Substitutions in a nanobody against a mycothiol-dependent maleylpyruvate isomerase metal-binding domain-containing protein

The target was a mycothiol-dependent maleylpyruvate isomerase metal-binding domain-containing protein, with this sequence: MSNLSAERSRQALTEHTRRLAEAAGAAEPDAPVPTCPGWTVADLVAHVGQTQHWVADIVEHRIADPSQLPTEMAEVPTDASAWPAWLVDGGARVVAAFDDAALVEPVFNAAGDDRTGGVFWLQSQLNEAVIHGYDAAAAAVGDIAVDFDIDADVAAELITNHLAMLTSPTWAALRPESAMAVGGAGESLHWHADDLDASGEWLIERGTDGATWQPGHGTADATVRGPAGVLLLILTRRLPLSAVSPDVVRLDGDAELVGHWVANTAHIAD

The starting nanobody, numbered sequentially like the target, was: DVQLQASGGGSVQAGGSLRLSCVASQNKSGGNAMGWYRQVPGSQRERVALIIFGVIDEAGSVEGRFTISRDNAKNSIYLQMNNLKPEDSAVYYCRARSRKEYWGQGTQVTVSS

In silico complex, binder last:
């Protein structure tokens, strides 16, 4: 399931939280977030900071019963100048909550899959920091196309997390129309991160009972190949494939299948 | 600011079903917590079902008879209400919250015995 060590995940979470906070601080509070239509920077900051504290509450208290999940959200500082520090402090709280005990002890897993809750929440918070870090950078620049470096190992982990969430019982329950849209008659997709040595490939099959996936190489009706960080941004609809040079990302095969997949599978701040 | 438009209420006999809809005027369906509340005259609003950061929390008082769901393409959330009882009669309000709180205008549900 996870190829990223807990220590590497905590390190990446710390670094990406810092980058997110810096970018949000450089943007105007009322500036639109071009990658999250309808959001301002204030909305983005509220989302990230509130989820940091909500997740920290769950993990710190070892909440395993979903009926005991917190229903209150942290107050957002009214002064925008306080937001960068608030986000950094929230990130530090989250990182501290993910000690080794939290990763193995019972905690609620919102995906409903076989991960421990601590592993699920660490991966979820890393995903929040990286993807919304991109969103904050885009808002600071005022353009969806920003130069944004994501280490290949981190990006690959988040692609795997994306697929695990999309094939989880929680996805189908919350988004029944999207879950129905990704079923099919055996159509297949292959995503290939070409900046990794061995572990940067995913095969997806659209079966009659929904989508399944596995790591690894194979022939498929469509293959999308490029740097792991760019593939992650395409998969999460932060970058349209049409906005990326074919010298950077290559598509072989059924382009409509790829477009349909991406259109029906976004799940973070969508 | 976000405006929430609730619909789908009406009259139904006990044991029947209704599906409530709430359409948001902006993408992101109004924030980090979205849900349904109900109110009988003279009482406080009661939480019925909540999606908070993508996790569903349904009130114990509905005993698994109501299901909340979301359709991001239509900027909508839904409440599927099954096996309705006379005590479910109320005005149902949708709510969204992140930095700000938004309420829909409500939709009346009336369940006859």
């Amino acid at each position: 399931m996870s190829n990223l060590s807990a220590e590497r995940s905590r390190q990446a979470l710390t670094e990406h939280t810092r980058r997110l906070a810096e970018a949000a601080g450089a943007a105007e509070p009322d500036a639109p977030v071009p990658t999250c239509p309808g959001w301002t920077v204030a909305d983005l900051v509220a989302h990230v900071g509130q989820t940091q504290h909500w997740v920290a509450d769950i993990v710190e208290h070892r909440i395993a019963d979903p009926s005991q999940l917190p229903t209150e959200m942290a107050e957002v500082p009214t002064d925008a100048s306080a937001w960068p520090a608030w986000l950094v402090d929230g990130g530090a709280r989250v990182v501290a909550a993910f000690d080794d005990a939290a990763l193995v002890e019972p905690v609620f897993n919102a995906a409903g899959d076989d991960r421990t809750g601590g592993v699920f929440w660490l991966q979820s918070q890393l995903n929040e920091a990286v993807i919304h870090g991109y969103d904050a950078a885009a808002a600071a620049v005022g353009d969806i196309a920003v130069d944004f470096d994501i280490d290949a190992d981190v990006a690959a982990e988040l692609i795997t997390n994306h697929l695990a969430m999309l094939t989880s019982p929680t996805w189908a329950a919350l988004r029944p129309e999207s879950a129905m849209a990704v079923g099919g008659a055996g159509e297949s997709l292959h995503w290939h991160a070409d900046d990794l040595d061995a572990s940067g490939e995913w095969l997806i099959e659209r079966g009659t009972d929904g989508a399944t996936w596995q790591p690894g190489h194979g022939t498929a009706d469509a293959t999308v190949r490029g740097p792991a960080g760019v593939l992650l941004l395409i998969l999460t609809r932060r970058l349209p494939l049409s906005a990326v040079s074919p010298d950077v990302v290559r598509l072989d095969g059924d382009a409509e299948l790829v477009g349909h997949w991406v259109a029906n599978t976004a799940h973070i701040a969508d | 600011d976000v405006q929430l438009q609730a619909s789908g209420g009406g009259s139904v006999q006990a044991g029947g079903s209704l599906r409530l809809s709430c359409v948001a005027s902006q993408n992101k369906s109004g924030g980090n917590a979205m849900g349904w509340y109900r109110q009988v005259p003279g009482s406080q609003r009661e939480r019925v079902a909540l999606i908070i950061f993508g996790v569903i929390d349904e009130a114990g008082s509905v005993e698994g008879r109501f299901t909340i769901s979301r359709d991001n393409a239509k900027n909508s959330i839904y409440l599927q209400m099954n096996n309705l009882k006379p005590e479910d009669s109320a005005v149902y309000y949708c709510r969204a919250r992140s930095r700000k709180e938004y309420w829909g205008q409500g939709t009346q549900v009336t369940v006859s015995s």

Every structure and every change in binding that follows came from computation, not from measurement.

We began with S98K, in the binder's CDR3, which weakened predicted affinity for the target. The serine's backbone had hydrogen-bonded to target Q50. Lysine formed a salt bridge with target D43, but the Q50 bond disappeared, as did one from binder N27 to the backbone of target P37. The new charge pair apparently did not repay those losses, and the starting design remained our template, the best design so far.

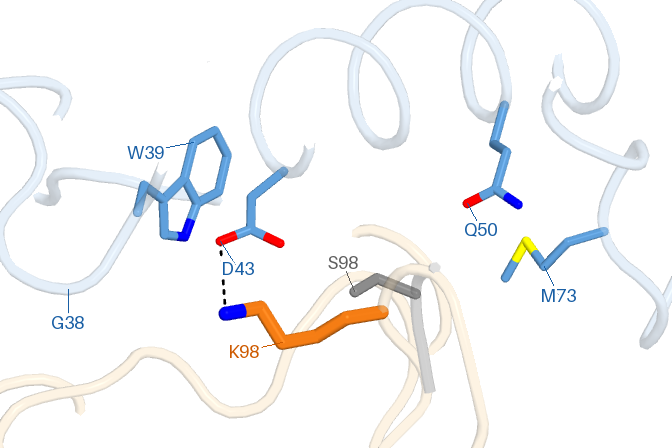
S98K is shown with target D43 and Q50, with the old side chain in gray, the new one in orange and target residues in blue. In every panel, a dashed line is a polar contact in that particular model; the text goes by what most predictions agree on, which may be fewer bonds.

With that template as the baseline, R97Q raised predicted affinity. The arginine had rested against target M73 and formed a salt bridge with target E75. Glutamine gave up the bridge but stayed against M73 and hydrogen-bonded to its backbone. Binder N27 again lost its bond. A short, neutral polar side chain seemed to suit this target loop better than a long, charged one, and this candidate became the template.

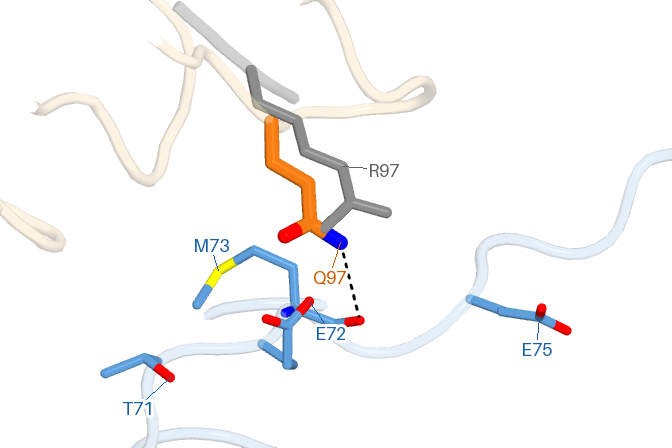
R97Q is shown with target M73 and E75.

Following L50T/F53A, in CDR2, the complex showed greatly impaired binding in the prediction. Binder F53 had nestled among target H47, Q50, T51, W54 and M73, and alanine reached only W54. Threonine at 50 lost the leucine's contact with target T71, although binder R95 gained a bond to that residue's backbone. Removing the ring was the likelier cause, but the pair could not prove it.

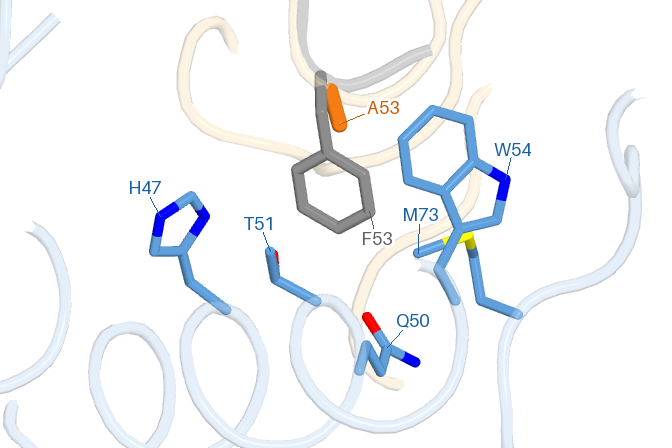
F53A is shown with target H47, Q50, T51, W54 and M73.

The S29A/F53Y candidate was predicted to bind much more loosely than the template. Binder S29, in CDR1, had only grazed target W39, and alanine made no lasting contact. Tyrosine stayed against target H47 and hydrogen-bonded to target E128, but left the phenylalanine's other partners. Binder A33 also lost target M73. Perhaps the hydroxyl's need for a polar partner drew the ring out of its seat.

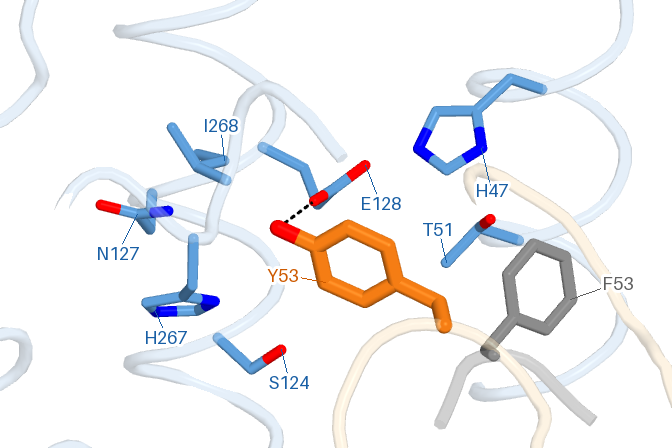
F53Y is shown with target H47, T51 and E128.

When I52L/V55L was introduced, predicted binding weakened. The binder shifted on the target. Position 52 kept target W54 but exchanged T71 for L69, while position 55 left target W54, L69 and F108 for M165. Binder I56 moved from target L174 to W54, F108 and A110, and binder A33 lost target M73. Both substitutions kept the hydrophobic character, so side-chain shape probably mattered here.

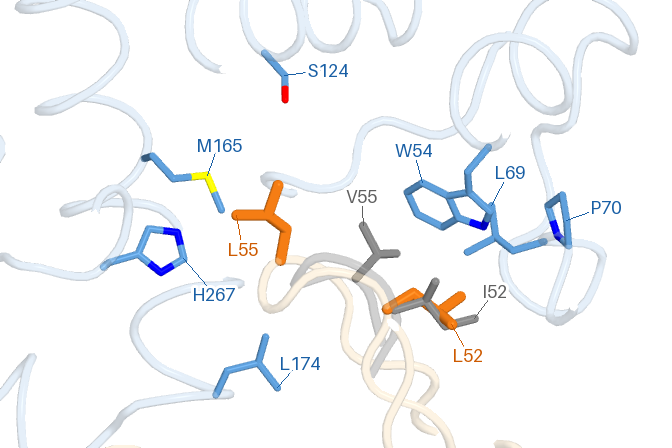
I52L and V55L are shown with target W54, L69 and M165, with the old binder laid onto the new pose.

R99V, in CDR3, weakened the modelled affinity. The long arginine had lain against target A42 and A46, on a helix, and valine only brushed them. Binder N27 regained its bond to target P37, but in this setting that seemingly did not offset the reduced packing. We kept the template.

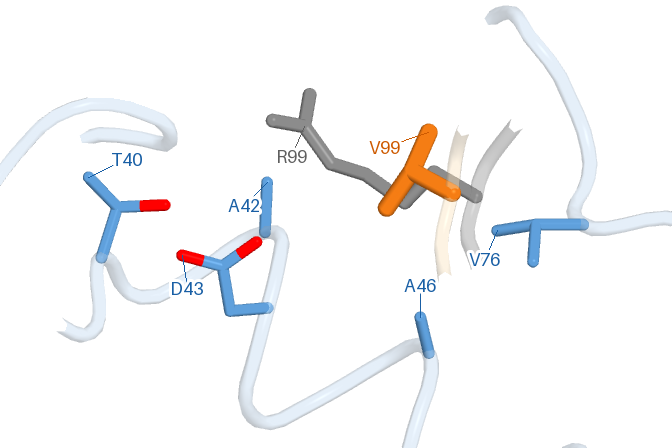
R99V is shown with target A42 and A46.

Against the same baseline, L50F/F53Y lowered predicted affinity sharply. Binder L50 had touched target T71, and F53 had filled its site beside target H47 and W54. The candidate could not be placed reliably on the target, so there were no new contacts to interpret. Both candidates carrying F53Y had now fared badly, which cast suspicion on tyrosine without isolating it.

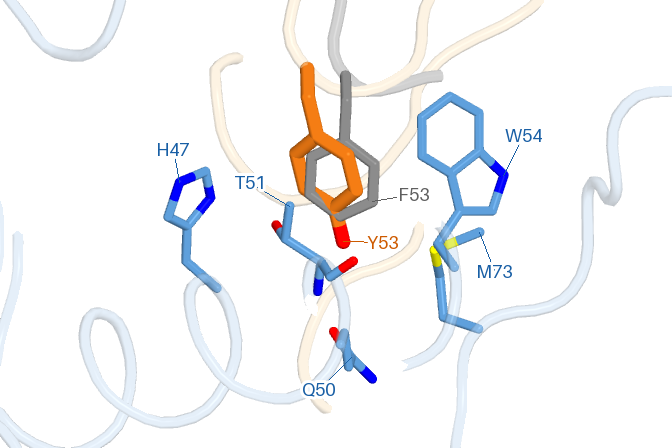
F53Y is shown with target H47, Q50, T51, W54 and M73.

After V55I/S98G, the complex showed essentially unchanged predicted binding. Glycine kept the backbone bond to target Q50, suggesting that the serine's hydroxyl was dispensable. Isoleucine left target W54, L69 and F108 and took over target L174 from binder I56. Binder R47 gained contact with target T71, and binder Q97 bonded to the T71 backbone. Gains and losses may have cancelled, and neither substitution was kept.

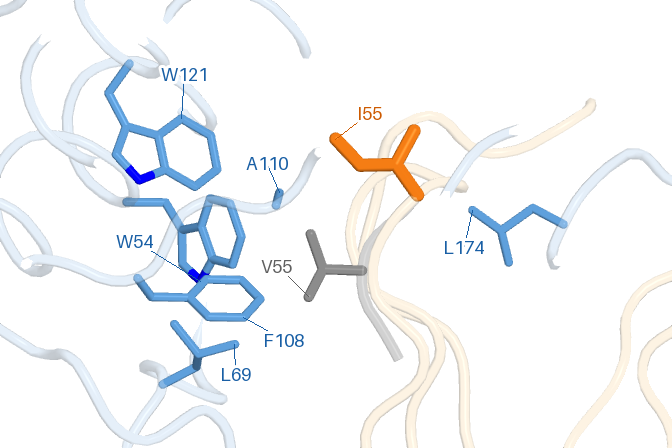
V55I is shown with target W54, L69, F108 and L174.

With I56P, the binder was expected to hold the target about as tightly as the template did. Proline preserved the isoleucine's contact with target L174, and binder A59 picked up target S67. This part of CDR2 appeared to tolerate a rigid backbone without profiting from it, so I56 stayed.

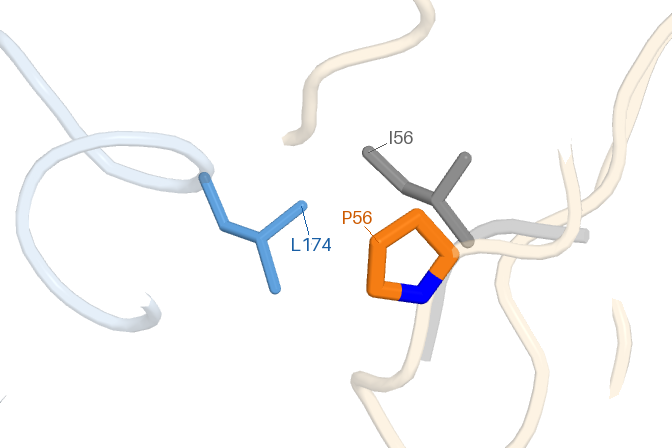
I56P is shown with target L174.

When N32K went into CDR1, predicted binding weakened greatly. The asparagine had hydrogen-bonded to target H47 and Q50 and touched H47 and M73. Lysine kept only nonbonded packing against H47. Binder A33 lost target M73, while binder R70 gained target L174. A long, positive side chain was probably ill suited to a site where a short one could hydrogen-bond to the histidine.

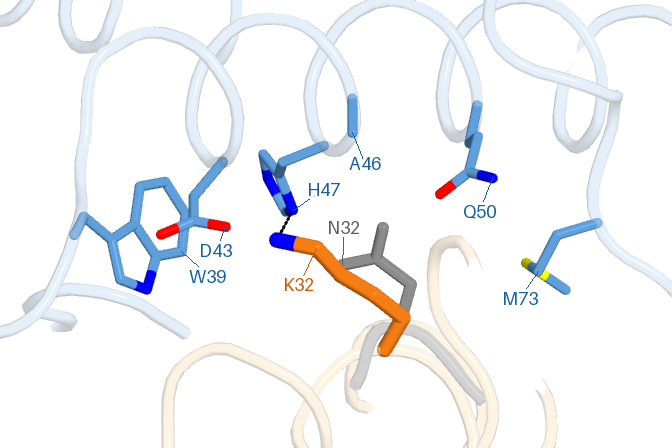
N32K is shown with target H47, Q50 and M73.

S29F/V55T reduced predicted affinity for the target. Despite its size, phenylalanine at binder 29 found no stable partner where serine had skimmed target W39. Threonine at 55 kept target F108 and added A110, but lost W54 and L69. Placing a hydroxyl against this hydrophobic patch was a plausible cost, though the substitutions were not separated.

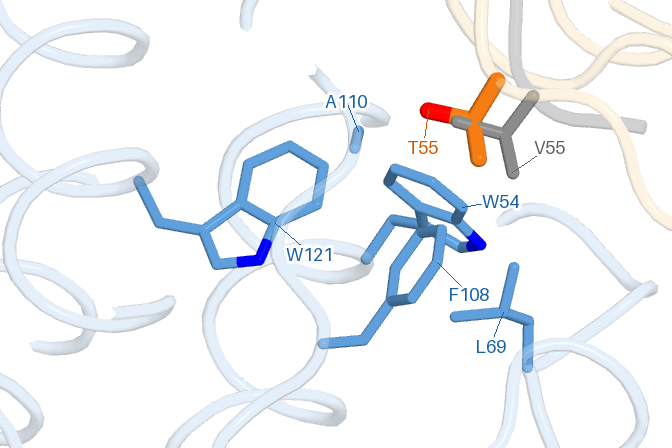
V55T is shown with target W54, L69, F108 and A110.

Relative to the template, V55I/D57L raised predicted affinity. Binder D57 had only skirted target P66, S67 and T71, whereas leucine settled against target L69. Isoleucine at 55 kept W54 but let go of L69 and F108. Binder I52 gained target M73, binder R47 touched target T71, and binder Q97 bonded to the T71 backbone. Binder A33 and I56 lost their packing with target M73 and L174, respectively.

Replacing a charge with a hydrocarbon beside L69 made chemical sense, and V55I had brought no gain in its earlier pairing. Still, D57L was never tested alone. Both substitutions entered the template.

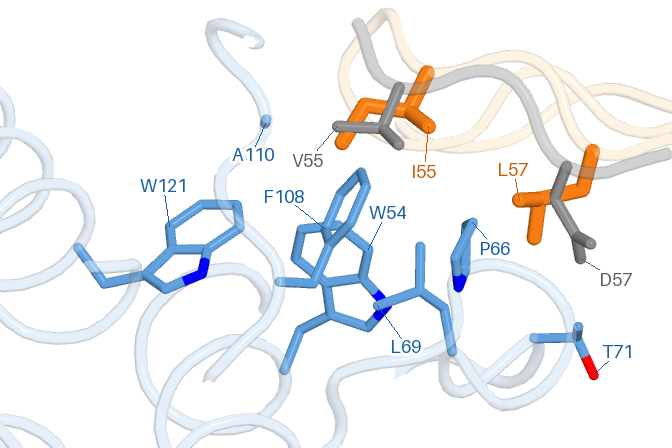
V55I and D57L are shown with target W54, L69, T71 and F108.

Following A33F/S98Y, the modelled complex showed impaired binding. Phenylalanine at binder 33 reached target T71, where alanine had lightly touched M73, but binder R47 and Q97 lost their links to T71, and binder I52 lost M73. Tyrosine at 98, like lysine before it, forfeited the backbone bond to target Q50. The larger side chains may have crowded out existing interactions.

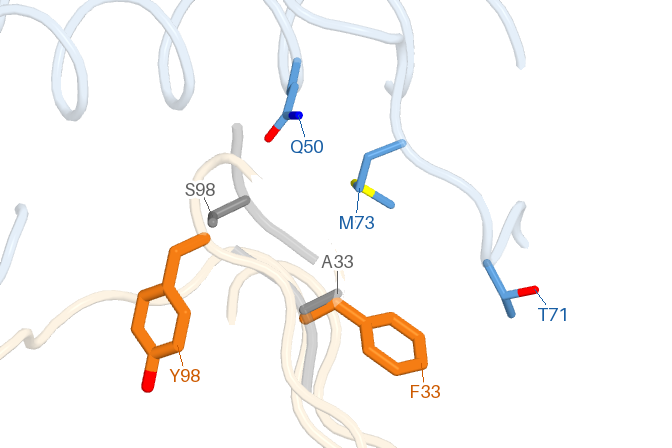
A33F and S98Y are shown with target Q50, T71 and M73.

The K28D/F53W candidate was predicted to bind much like the template. Binder K28 had touched target G38 and formed a salt bridge with target D43, and aspartate kept neither. Tryptophan retained all the phenylalanine's partners, and binder N32 regained target M73. Either both substitutions mattered little or they offset each other. The site could evidently accommodate a larger ring, but the template stood.

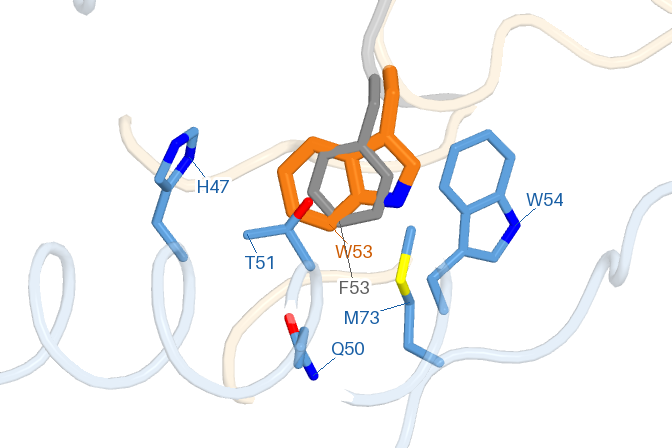
F53W is shown with target H47, Q50, T51, W54 and M73.

Once N32D/R99V was introduced, predicted binding improved. Aspartate kept the hydrogen bond and packing with target H47 but dropped the bond to Q50. Valine touched target A42 without reaching A46. Binder A33 regained target M73, and binder I55 moved from target W54 to F108.

The contacts alone did not explain the gain. Aspartate may suit the histidine's surroundings electrostatically, which would fit the result with lysine, and R99V alone had been unfavorable. That test used an earlier template, however, so the credit remained uncertain. We carried both substitutions forward.

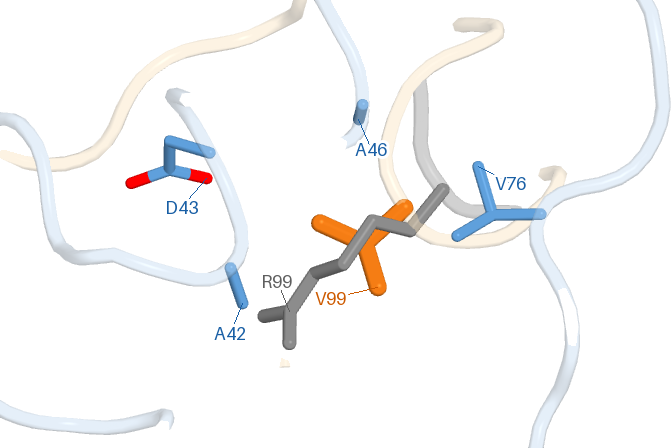
R99V is shown with target A42 and A46.

L50A left predicted affinity about where it was. Alanine lost the leucine's contact with target T71, and binder I52 lost T71 too. Those contacts apparently contributed little, which pointed further toward position 53 as the source of the earlier L50T/F53A penalty. The template kept its leucine.

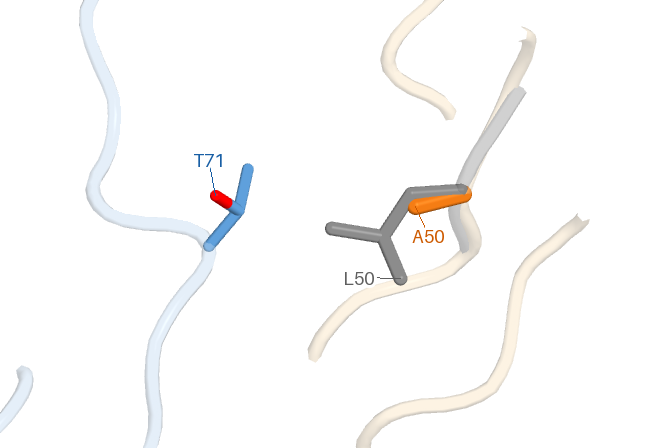
L50A is shown with target T71.

The best design overall therefore carried N32D/V55I/D57L/R97Q/R99V. It was predicted to bind far better than the starting nanobody, with a confidently modelled interface.

Its sequence was: DVQLQASGGGSVQAGGSLRLSCVASQNKSGGDAMGWYRQVPGSQRERVALIIFGIILEAGSVEGRFTISRDNAKNSIYLQMNNLKPEDSAVYYCRAQSVKEYWGQGTQVTVSS

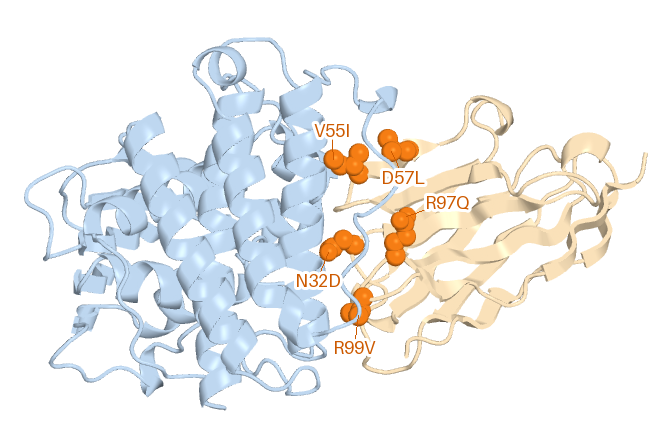
The whole final complex is shown with the target in pale blue, the binder in pale orange and the side chains that differ from the start as orange spheres.

So what did this target want from a binder? The predictions favored an aromatic ring at binder 53, seated among target H47, T51, W54 and M73. Phenylalanine served, and tryptophan appeared to be tolerated. Around it they favored hydrophobic side chains: isoleucine at binder 52 against target W54 and M73, isoleucine at 55 against L69 and F108, and leucine at 57 against L69.

On the polar side, they favored a short hydrogen-bonding residue at binder 32 facing target H47, and glutamine at 97 bonding to the backbone of target T71 and M73. A small residue at binder 98 preserved the backbone bond to target Q50. Binder 50 and 56 had some latitude, and valine at 99 was favored only alongside D32.

The predictions argued against lysine at binder 32 or 98. Less directly, through paired substitutions, they also disfavored alanine or tyrosine at 53, leucines at 52 and 55 together, threonine at 55, and bulky rings at 33 and 98. Salt bridges were a poor guide to predicted affinity here, and close packing with well-placed hydrogen bonds seemed to matter more.